Variants of a nanobody against an HTH arsR-type domain-containing protein

The target is an HTH arsR-type domain-containing protein, and the binder is a nanobody. Residues are numbered sequentially along each chain as shown.

Target sequence: MPDPSPEQPLYEIKANLFKALAHPARIRVLEILSTNGEPTAVSELLTATELEPTLLSQHLGVLKRHHVVTGNRTGNAVFYELAHPKISDLLVIARTFLIDTLGAQREQFDAISSLPPVTPR

Starting nanobody sequence: QVQLVESGGGLVQPGGSLRLSCAASGFTSPILATNWYRQVPGQGLEWVTSILFSGLTLYADSVKGRFTVSRDNPKSTVSLQMNSLKPEDTGVYYCMAFDNAGGGPVHWGQGTQVTVSS

Predicted complex (target, then binder):
Amino acid sequence: MPDPSPEQPLYEIKANLFKALAHPARIRVLEILSTNGEPTAVSELLTATELEPTLLSQHLGVLKRHHVVTGNRTGNAVFYELAHPKISDLLVIARTFLIDTLGAQREQFDAISSLPPVTPR
Amino acid sequence: QVQLVESGGGLVQPGGSLRLSCAASGFTSPILATNWYRQVPGQGLEWVTSILFSGLTLYADSVKGRFTVSRDNPKSTVSLQMNSLKPEDTGVYYCMAFDNAGGGPVHWGQGTQVTVSS
């Protein structure tokens, strides 16, 4: 399942990738890894996410099986990082999309983006 | 004390070129995106282009082929080369950047005026 067959259509492969991302805990883990920009210890992920250790381990397992993150052991600690910088770009595109669309739709753009005060209403 | 400072705006004739710069300072984490927006007279704020952490560049259809965004990491500067300028490109150009993929603040520069007029 994490290793798609050569005969699987690309839209199915993409769908499986998005299913792997489609959980708030997994999005939060990826946001932390993206923001840190370097390998992050599981102990730090536990603190930042406030998840139970078993639950965090399960989410990291899903991300790792789908090649979204890599885990490496150094001594007695395990460190995780994004498998590719384009995962960070995906999250950033999503953030920029939400800034552009939620602000325009609900006139909350200043609250979300903190726009400079260049237009009097 | 994150700061973004735009420069390079000015008055130019149609068909001319300008190069804008956005100089960043005070970020404590890697910048994940730098974006250019413009406030065009008679329109709201419009996204123009982005350069992302990986170096991926994205452009609004209205500027593709005429504008090029680039990054100089040693100088913490993002530049916007604007060629074949049109009167429709007139506006105040802002850079916006953030260093967090989730929430938290975005940072805006003060803006630089671009005027394209014969």

The structures and the outcomes described here are all computed, not measured: each verdict on binding reflects how a structure prediction model rated the interface.

The first variant carried G103P, in CDR3. In the starting design, which served as the first template, G103 made a hydrogen bond through its backbone to the target's R95. Computed binding stayed about level, so the template was kept. P103 lost that hydrogen bond and only grazed the target's R28 and E31, while the binder's Y37 gained packing against the target's D100. Proline has no backbone NH to offer, yet neighboring backbone bonds to R95 remained, which may be why the loss cost little.

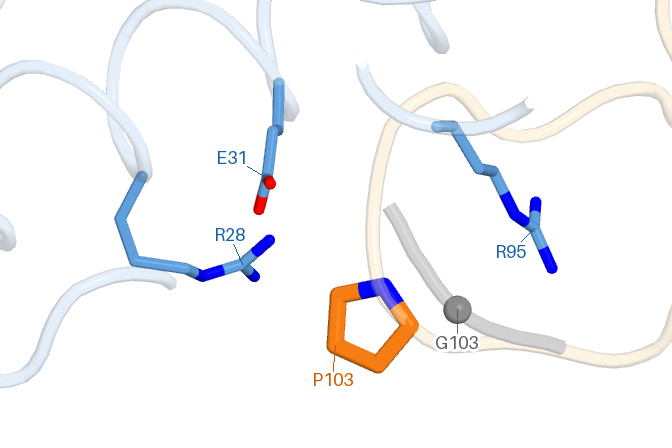
The G103P substitution near the target's R28, E31 and R95, with the old side chain in gray, the new one in orange and the target's residues in blue. These views use one predicted model apiece and draw its polar contacts as dashes; a bond that most other predictions lack is treated as absent in the text.

Next came L58P, in CDR2. L58 packed against I93 of the target. Predicted affinity was essentially unchanged, and the template stayed as it was. P58 had no lasting contact with the target, so the leucine's packing on I93 was probably a minor contribution at the edge of the interface.

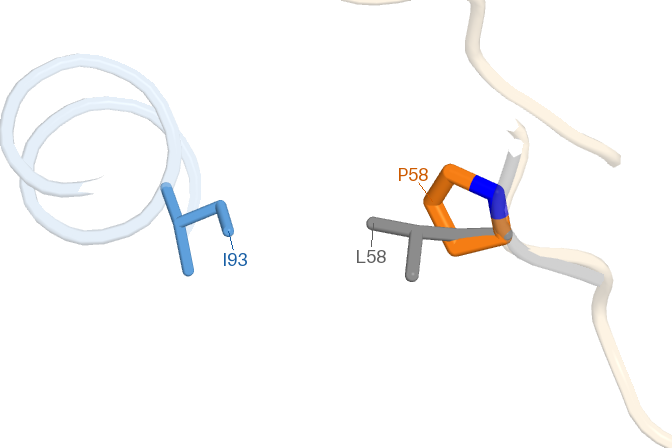
The L58P substitution beside the target's I93.

The third variant changed the CDR3 residue F98 to tyrosine, F98Y. F98 packed against the target's V92 and R95, a nonpolar side chain beside a long basic one. The substitution is computed to be unfavorable, and it was not carried forward. Y98 could not be placed with confidence, so its contacts can't be read. Tyrosine differs from phenylalanine by a single hydroxyl, and a likely reason is that this added polar group is poorly suited to a greasy spot.

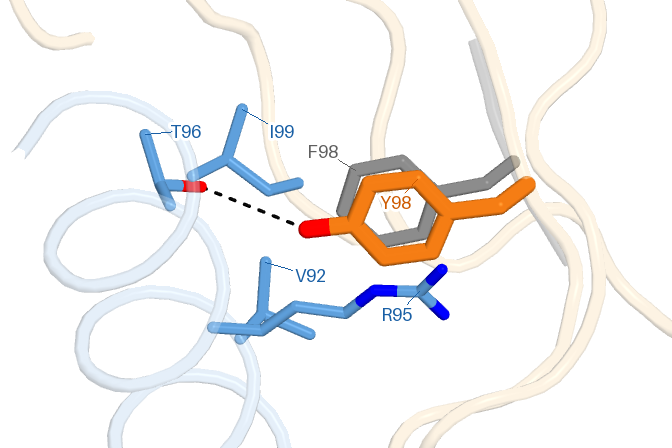
The F98Y substitution among the target's V92, R95, T96 and I99.

A33M followed, in CDR1. The small A33 only brushed the target's V92. Computed binding neither rose nor fell appreciably, and the template was kept. M33 did pack against V92 and T96 of the target, and the binder's F98 also picked up packing on T96, but Y37 lost its hydrogen bond to the target's D100. The new nonpolar contact may simply have been offset by that lost polar one.

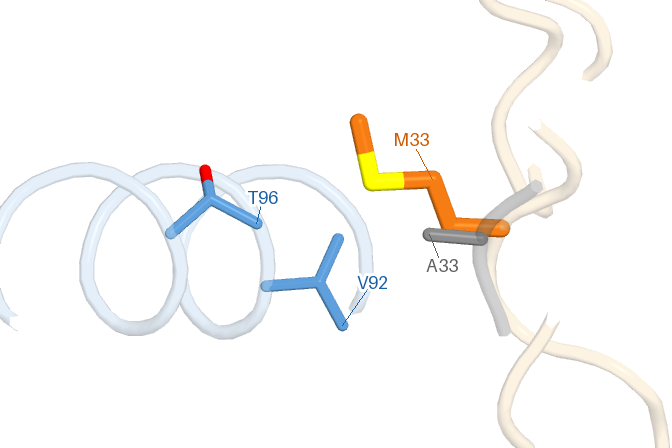
The A33M substitution facing the target's V92 and T96.

The next substitution, N100D, was again in CDR3. N100 packed against the target's T35 and made a backbone hydrogen bond to its R95. Predicted binding was far stronger, and N100D joined the template. D100 kept both contacts and added a hydrogen bond to T35. Elsewhere, L52 gained packing on V92, while F53 lost its packing on P85, S54 its backbone bond to D89, and A101 its packing on L91. The likely reason is the acidic side chain, which bonds to the polar T35 and carries a charge that suits a site near the basic R95.

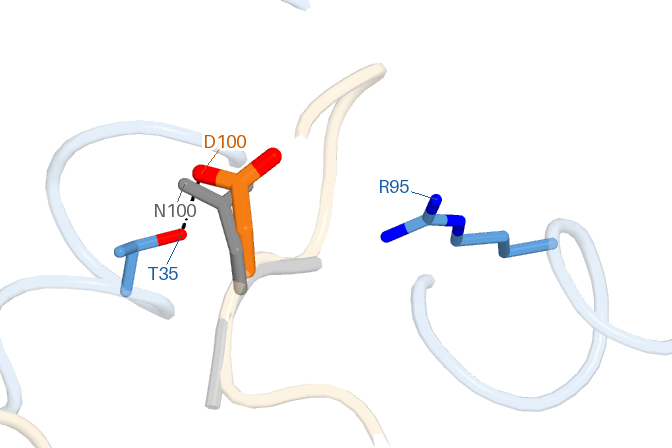
The N100D substitution with the target's T35 and R95.

With D100 in place, position 98 was changed again, this time to tryptophan: F98W. F98 still packed against the target's V92 and R95. Predicted affinity was far lower, and the template kept its phenylalanine. W98 had no reliably modelled position. Tryptophan is aromatic and largely nonpolar, so its greater bulk is the likelier problem.

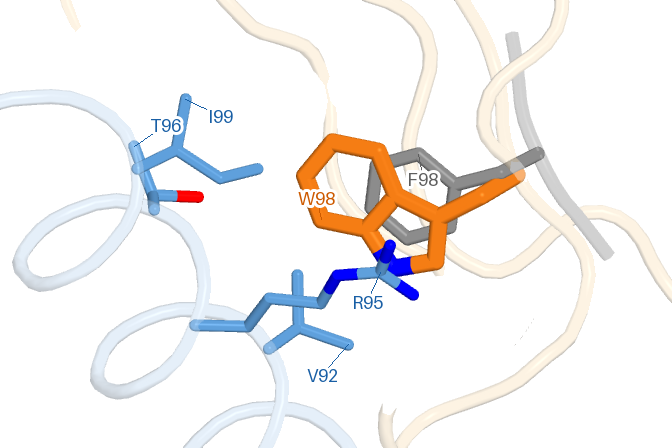
The F98W substitution among the target's V92, R95, T96 and I99.

F98L tested a side chain that is nonpolar but not aromatic. The phenylalanine it replaced made the same contacts with V92 and R95. Computed binding went down, and the substitution was dropped. L98 packed on R95 but no longer on V92, and L52 also lost its packing on V92. F53 regained contacts with the target's P85 and D89, and S54 its backbone bond to D89, without making up the difference. Leucine lacks the flat aromatic ring, which probably leaves this part of the surface less well covered.

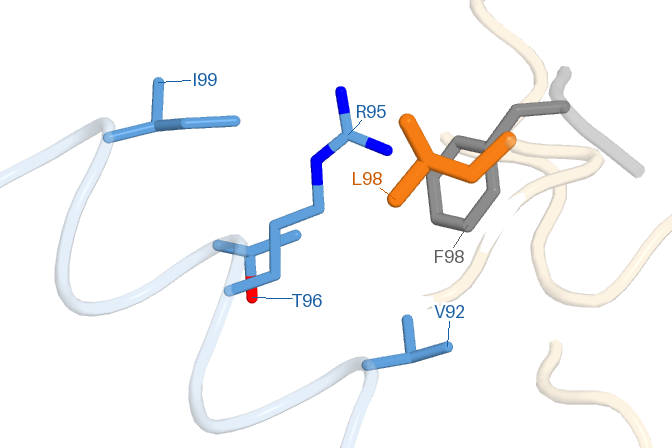
The F98L substitution among the target's V92, R95, T96 and I99.

The following variant combined L32V in CDR1 with G102S in CDR3. L32 packed against the target's V92, and G102 made a backbone hydrogen bond to its R95. Predicted binding was far weaker, and neither substitution was kept. V32 still packed on V92, but S102 packed on E31 in place of the bond to R95. The whole binder shifted, and A101 lost its contacts with E31 and T35. A side chain at 102, where glycine has none, may have disturbed the loop, but this pair alone can't say which substitution did the harm.

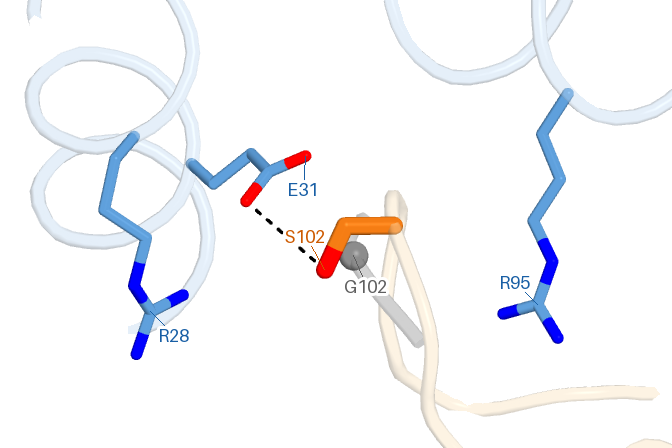
The G102S substitution near the target's R28, E31 and R95.

S29R was in CDR1, where the short S29 barely reached the target's T35. This substitution is computed to be favorable, and it was carried forward alongside N100D. R29 packed against T35, and W47 gained packing on the target's D100, while A101 lost its packing on E31. The plainest inference is size: arginine's long side chain can cover a residue that serine could not.

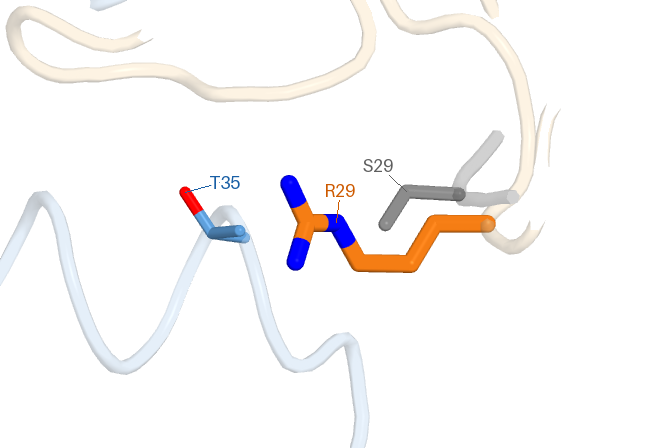
The S29R substitution beside the target's T35.

Two CDR2 substitutions were then made together, S50N/F53R. In the template at this stage, neither S50 nor F53 had a steady contact with the target. Computed binding went up, and both substitutions entered the template. The new contacts were slim: N50 still made none, and R53 only skimmed the target's G37. The binder shifted slightly in its modelled position, with A101 regaining its packing on E31 while W47 lost D100 and F98 lost T96. These contacts don't explain the gain, and nothing here separates the two substitutions.

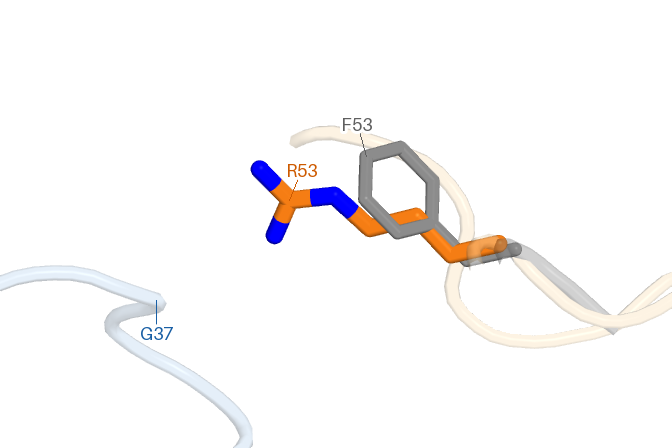
The F53R substitution near the target's G37.

Position 102 was revisited with G102N. G102 made its backbone hydrogen bond to the target's R95. Predicted affinity was far lower, and glycine stayed in the template. N102 kept the bond to R95 and even added packing on E31, so lost contacts are not the explanation. It is more likely that a side chain of any size is awkward here, which also fits the earlier variant with serine at this position.

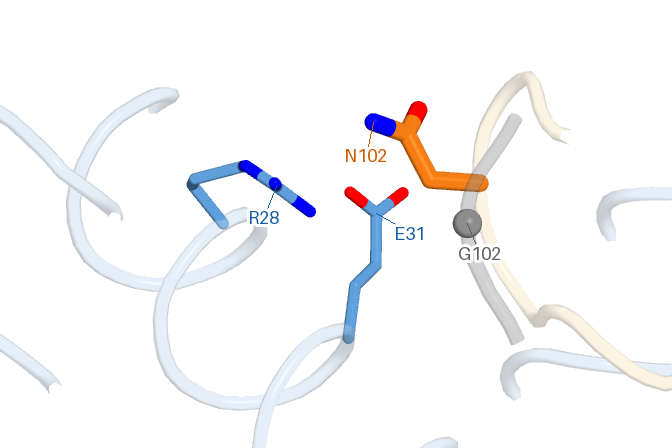
The G102N substitution near the target's R28 and E31.

The neighboring pair D99N/D100G came next. D99 only touched the target's T35 lightly, whereas D100 bonded to and packed on T35 and made a backbone hydrogen bond to R95. Predicted binding was weaker, and the template kept both aspartates. N99 behaved much as D99 had. G100 retained only the backbone bond to R95, G103 gained one of its own, and R29 lost its packing on T35. The missing side chain at 100 is a likely contributor, though the two substitutions were not tested apart.

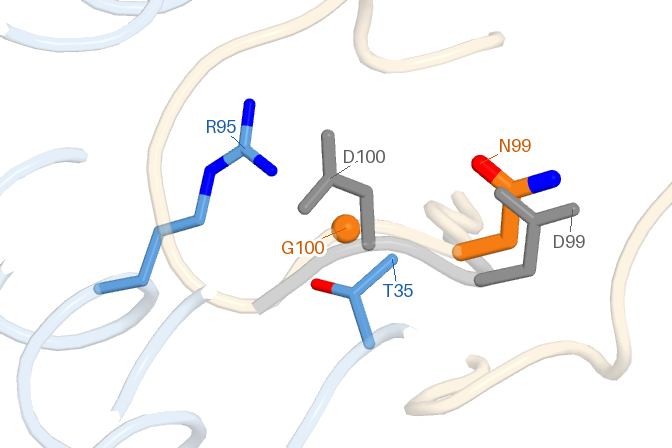
The D99N/D100G substitutions near the target's T35 and R95.

L32I/F98Y joined a conservative change in CDR1 to the tyrosine already seen at position 98. L32 packed on the target's V92, and F98 on V92 and R95. The pair is computed to be unfavorable, and it was set aside. On paper the contacts looked richer: I32 held V92, while Y98 kept its packing and added side-chain hydrogen bonds to the backbone of V92 and to T96. R53 also bonded to the backbone of S34, though L52 lost I93. Perhaps the polar hydroxyl costs more in this nonpolar setting than its new bonds return.

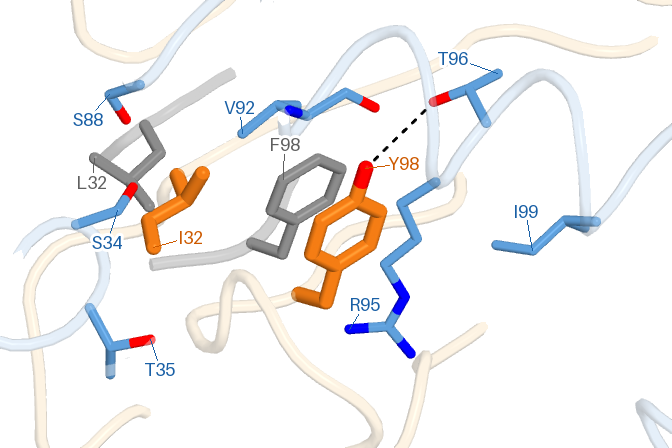
The L32I/F98Y substitutions with the target's S34, T35, S88, V92, R95, T96 and I99.

F98Q put a polar, uncharged side chain where F98 had packed on the target's V92 and R95. Computed binding went down sharply, and the substitution was rejected. Q98 made only glancing contact with V92, R95 and T96, and packing by Y37 on D100 and by L52 on V92 was lost as well. Glutamine has neither the ring nor the nonpolar character that this spot appears to need.

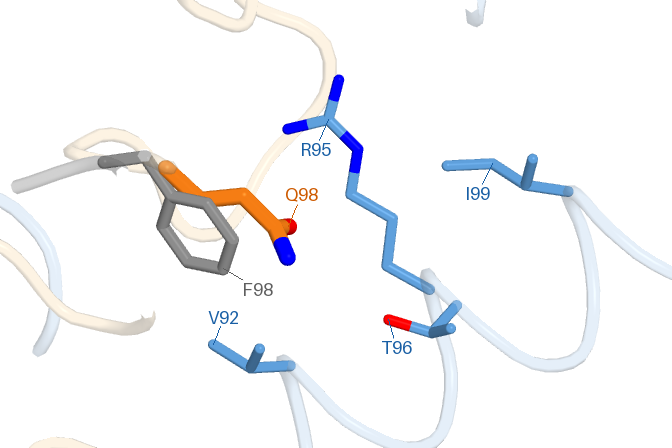
The F98Q substitution among the target's V92, R95, T96 and I99.

V106F enlarged a residue farther along CDR3. V106 lightly touched the target's R95 and I99. Predicted affinity was lower, and valine was retained. F106 packed on both residues, and W108 gained packing on L115, but the binder shifted as a whole. The larger ring may have won its local contacts by forcing that shift.

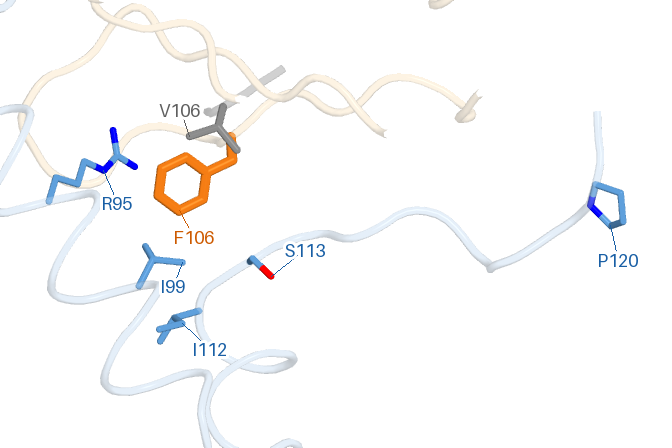
The V106F substitution near the target's R95, I99, I112, S113 and P120.

L32I was then made by itself. L32 packed on the target's V92. Predicted binding was about the same, so the template did not change. I32 also packed on V92. R53 gained hydrogen bonds to S88 and to the backbone of S34, while L52 lost I93 and A101 lost E31. Isoleucine matches leucine in size and polarity, which fits the flat result. It also suggests that tyrosine accounted for most of the loss in the earlier pair.

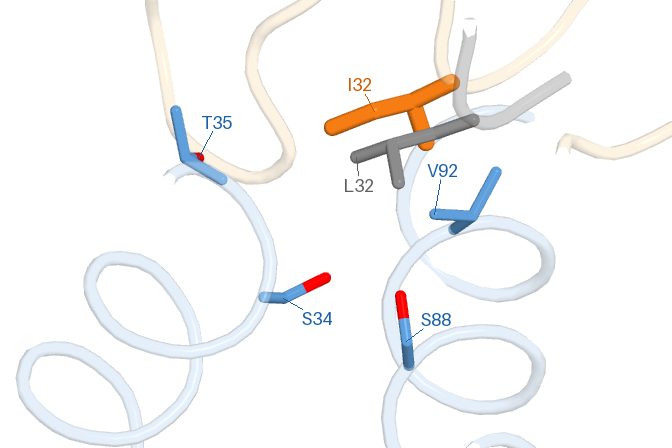
The L32I substitution with the target's S34, T35, S88 and V92.

F98D placed a negative charge where F98 packed on V92 and R95 of the target. Predicted binding was far weaker, and phenylalanine stayed. D98 could not be positioned with confidence. Although the basic R95 is close by, a small charged side chain probably can't replace the nonpolar cover that phenylalanine gives V92.

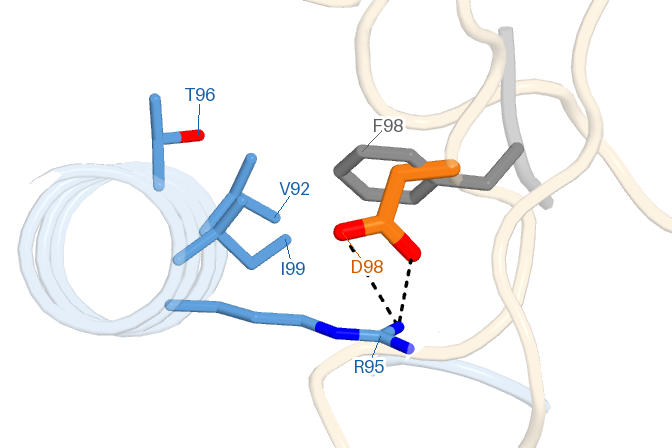
The F98D substitution among the target's V92, R95, T96 and I99.

A101E enlarged and charged a small CDR3 residue. A101 packed on the target's E31 and made a backbone hydrogen bond to T35. The substitution is computed to be strongly unfavorable, and it was not adopted. E101 kept those contacts and added packing on L91 and V92 and a side-chain bond to the backbone of V92. In exchange, L32 lost V92 and G102 lost its bond to R95. Placing one acid against another, E101 against E31, is a plausible cause.

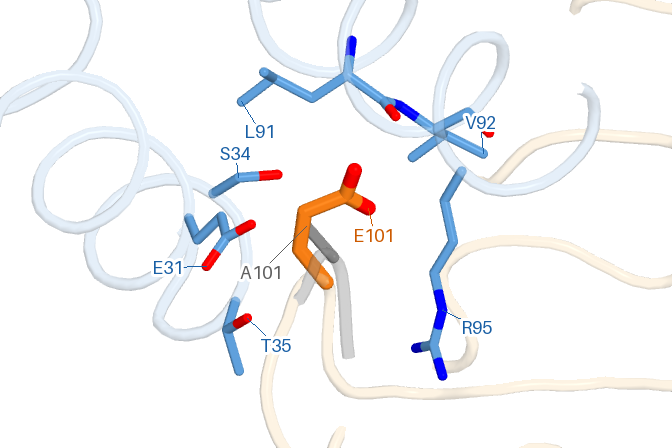
The A101E substitution near the target's E31, S34, T35, L91, V92 and R95.

The best design overall is therefore the template carrying S29R, S50N, F53R and N100D, with predicted binding far stronger than that of the starting nanobody.

Final nanobody sequence: QVQLVESGGGLVQPGGSLRLSCAASGFTRPILATNWYRQVPGQGLEWVTNILRSGLTLYADSVKGRFTVSRDNPKSTVSLQMNSLKPEDTGVYYCMAFDDAGGGPVHWGQGTQVTVSS

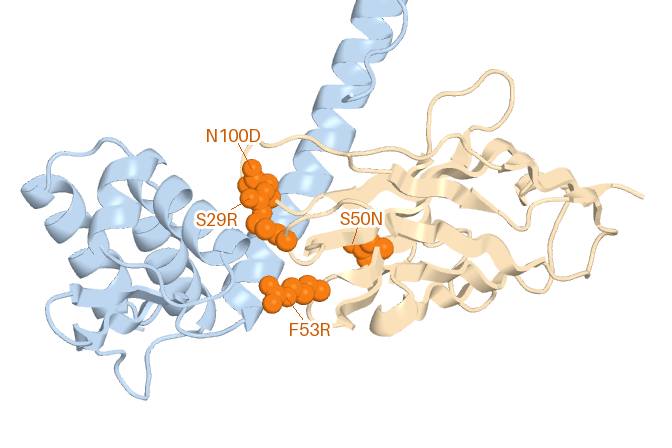
The whole final complex, with the target in pale blue, the binder in pale orange and the side chains that differ from the start as orange spheres.

What does this target want from a binder? The predictions favor a nonpolar center with polar contacts around it. At the center, position 98 calls for phenylalanine against the target's V92 and R95; tyrosine, tryptophan, leucine, glutamine and aspartate all scored lower. Position 32 wants a nonpolar side chain on V92, and leucine and isoleucine serve about equally well. Valine was tried only alongside G102S, so it remains unjudged.

Around T35, the predictions favor aspartate at 100, for its hydrogen bond and packing, and a long arginine at 29. Position 101 is best kept small and uncharged beside the acidic E31, although glutamate was the only alternative tried. Position 102 should stay glycine: asparagine alone was strongly unfavorable, and serine fared badly in a pair. Extra bulk at 106 is also best avoided.

Some positions look forgiving. Proline at 58 or 103 and methionine at 33 made little difference in the starting design. N50 and R53 are worth keeping as a pair, but their separate contributions are unknown. A broader caution is that added contacts did not guarantee stronger predicted binding, as G102N, V106F and A101E each showed.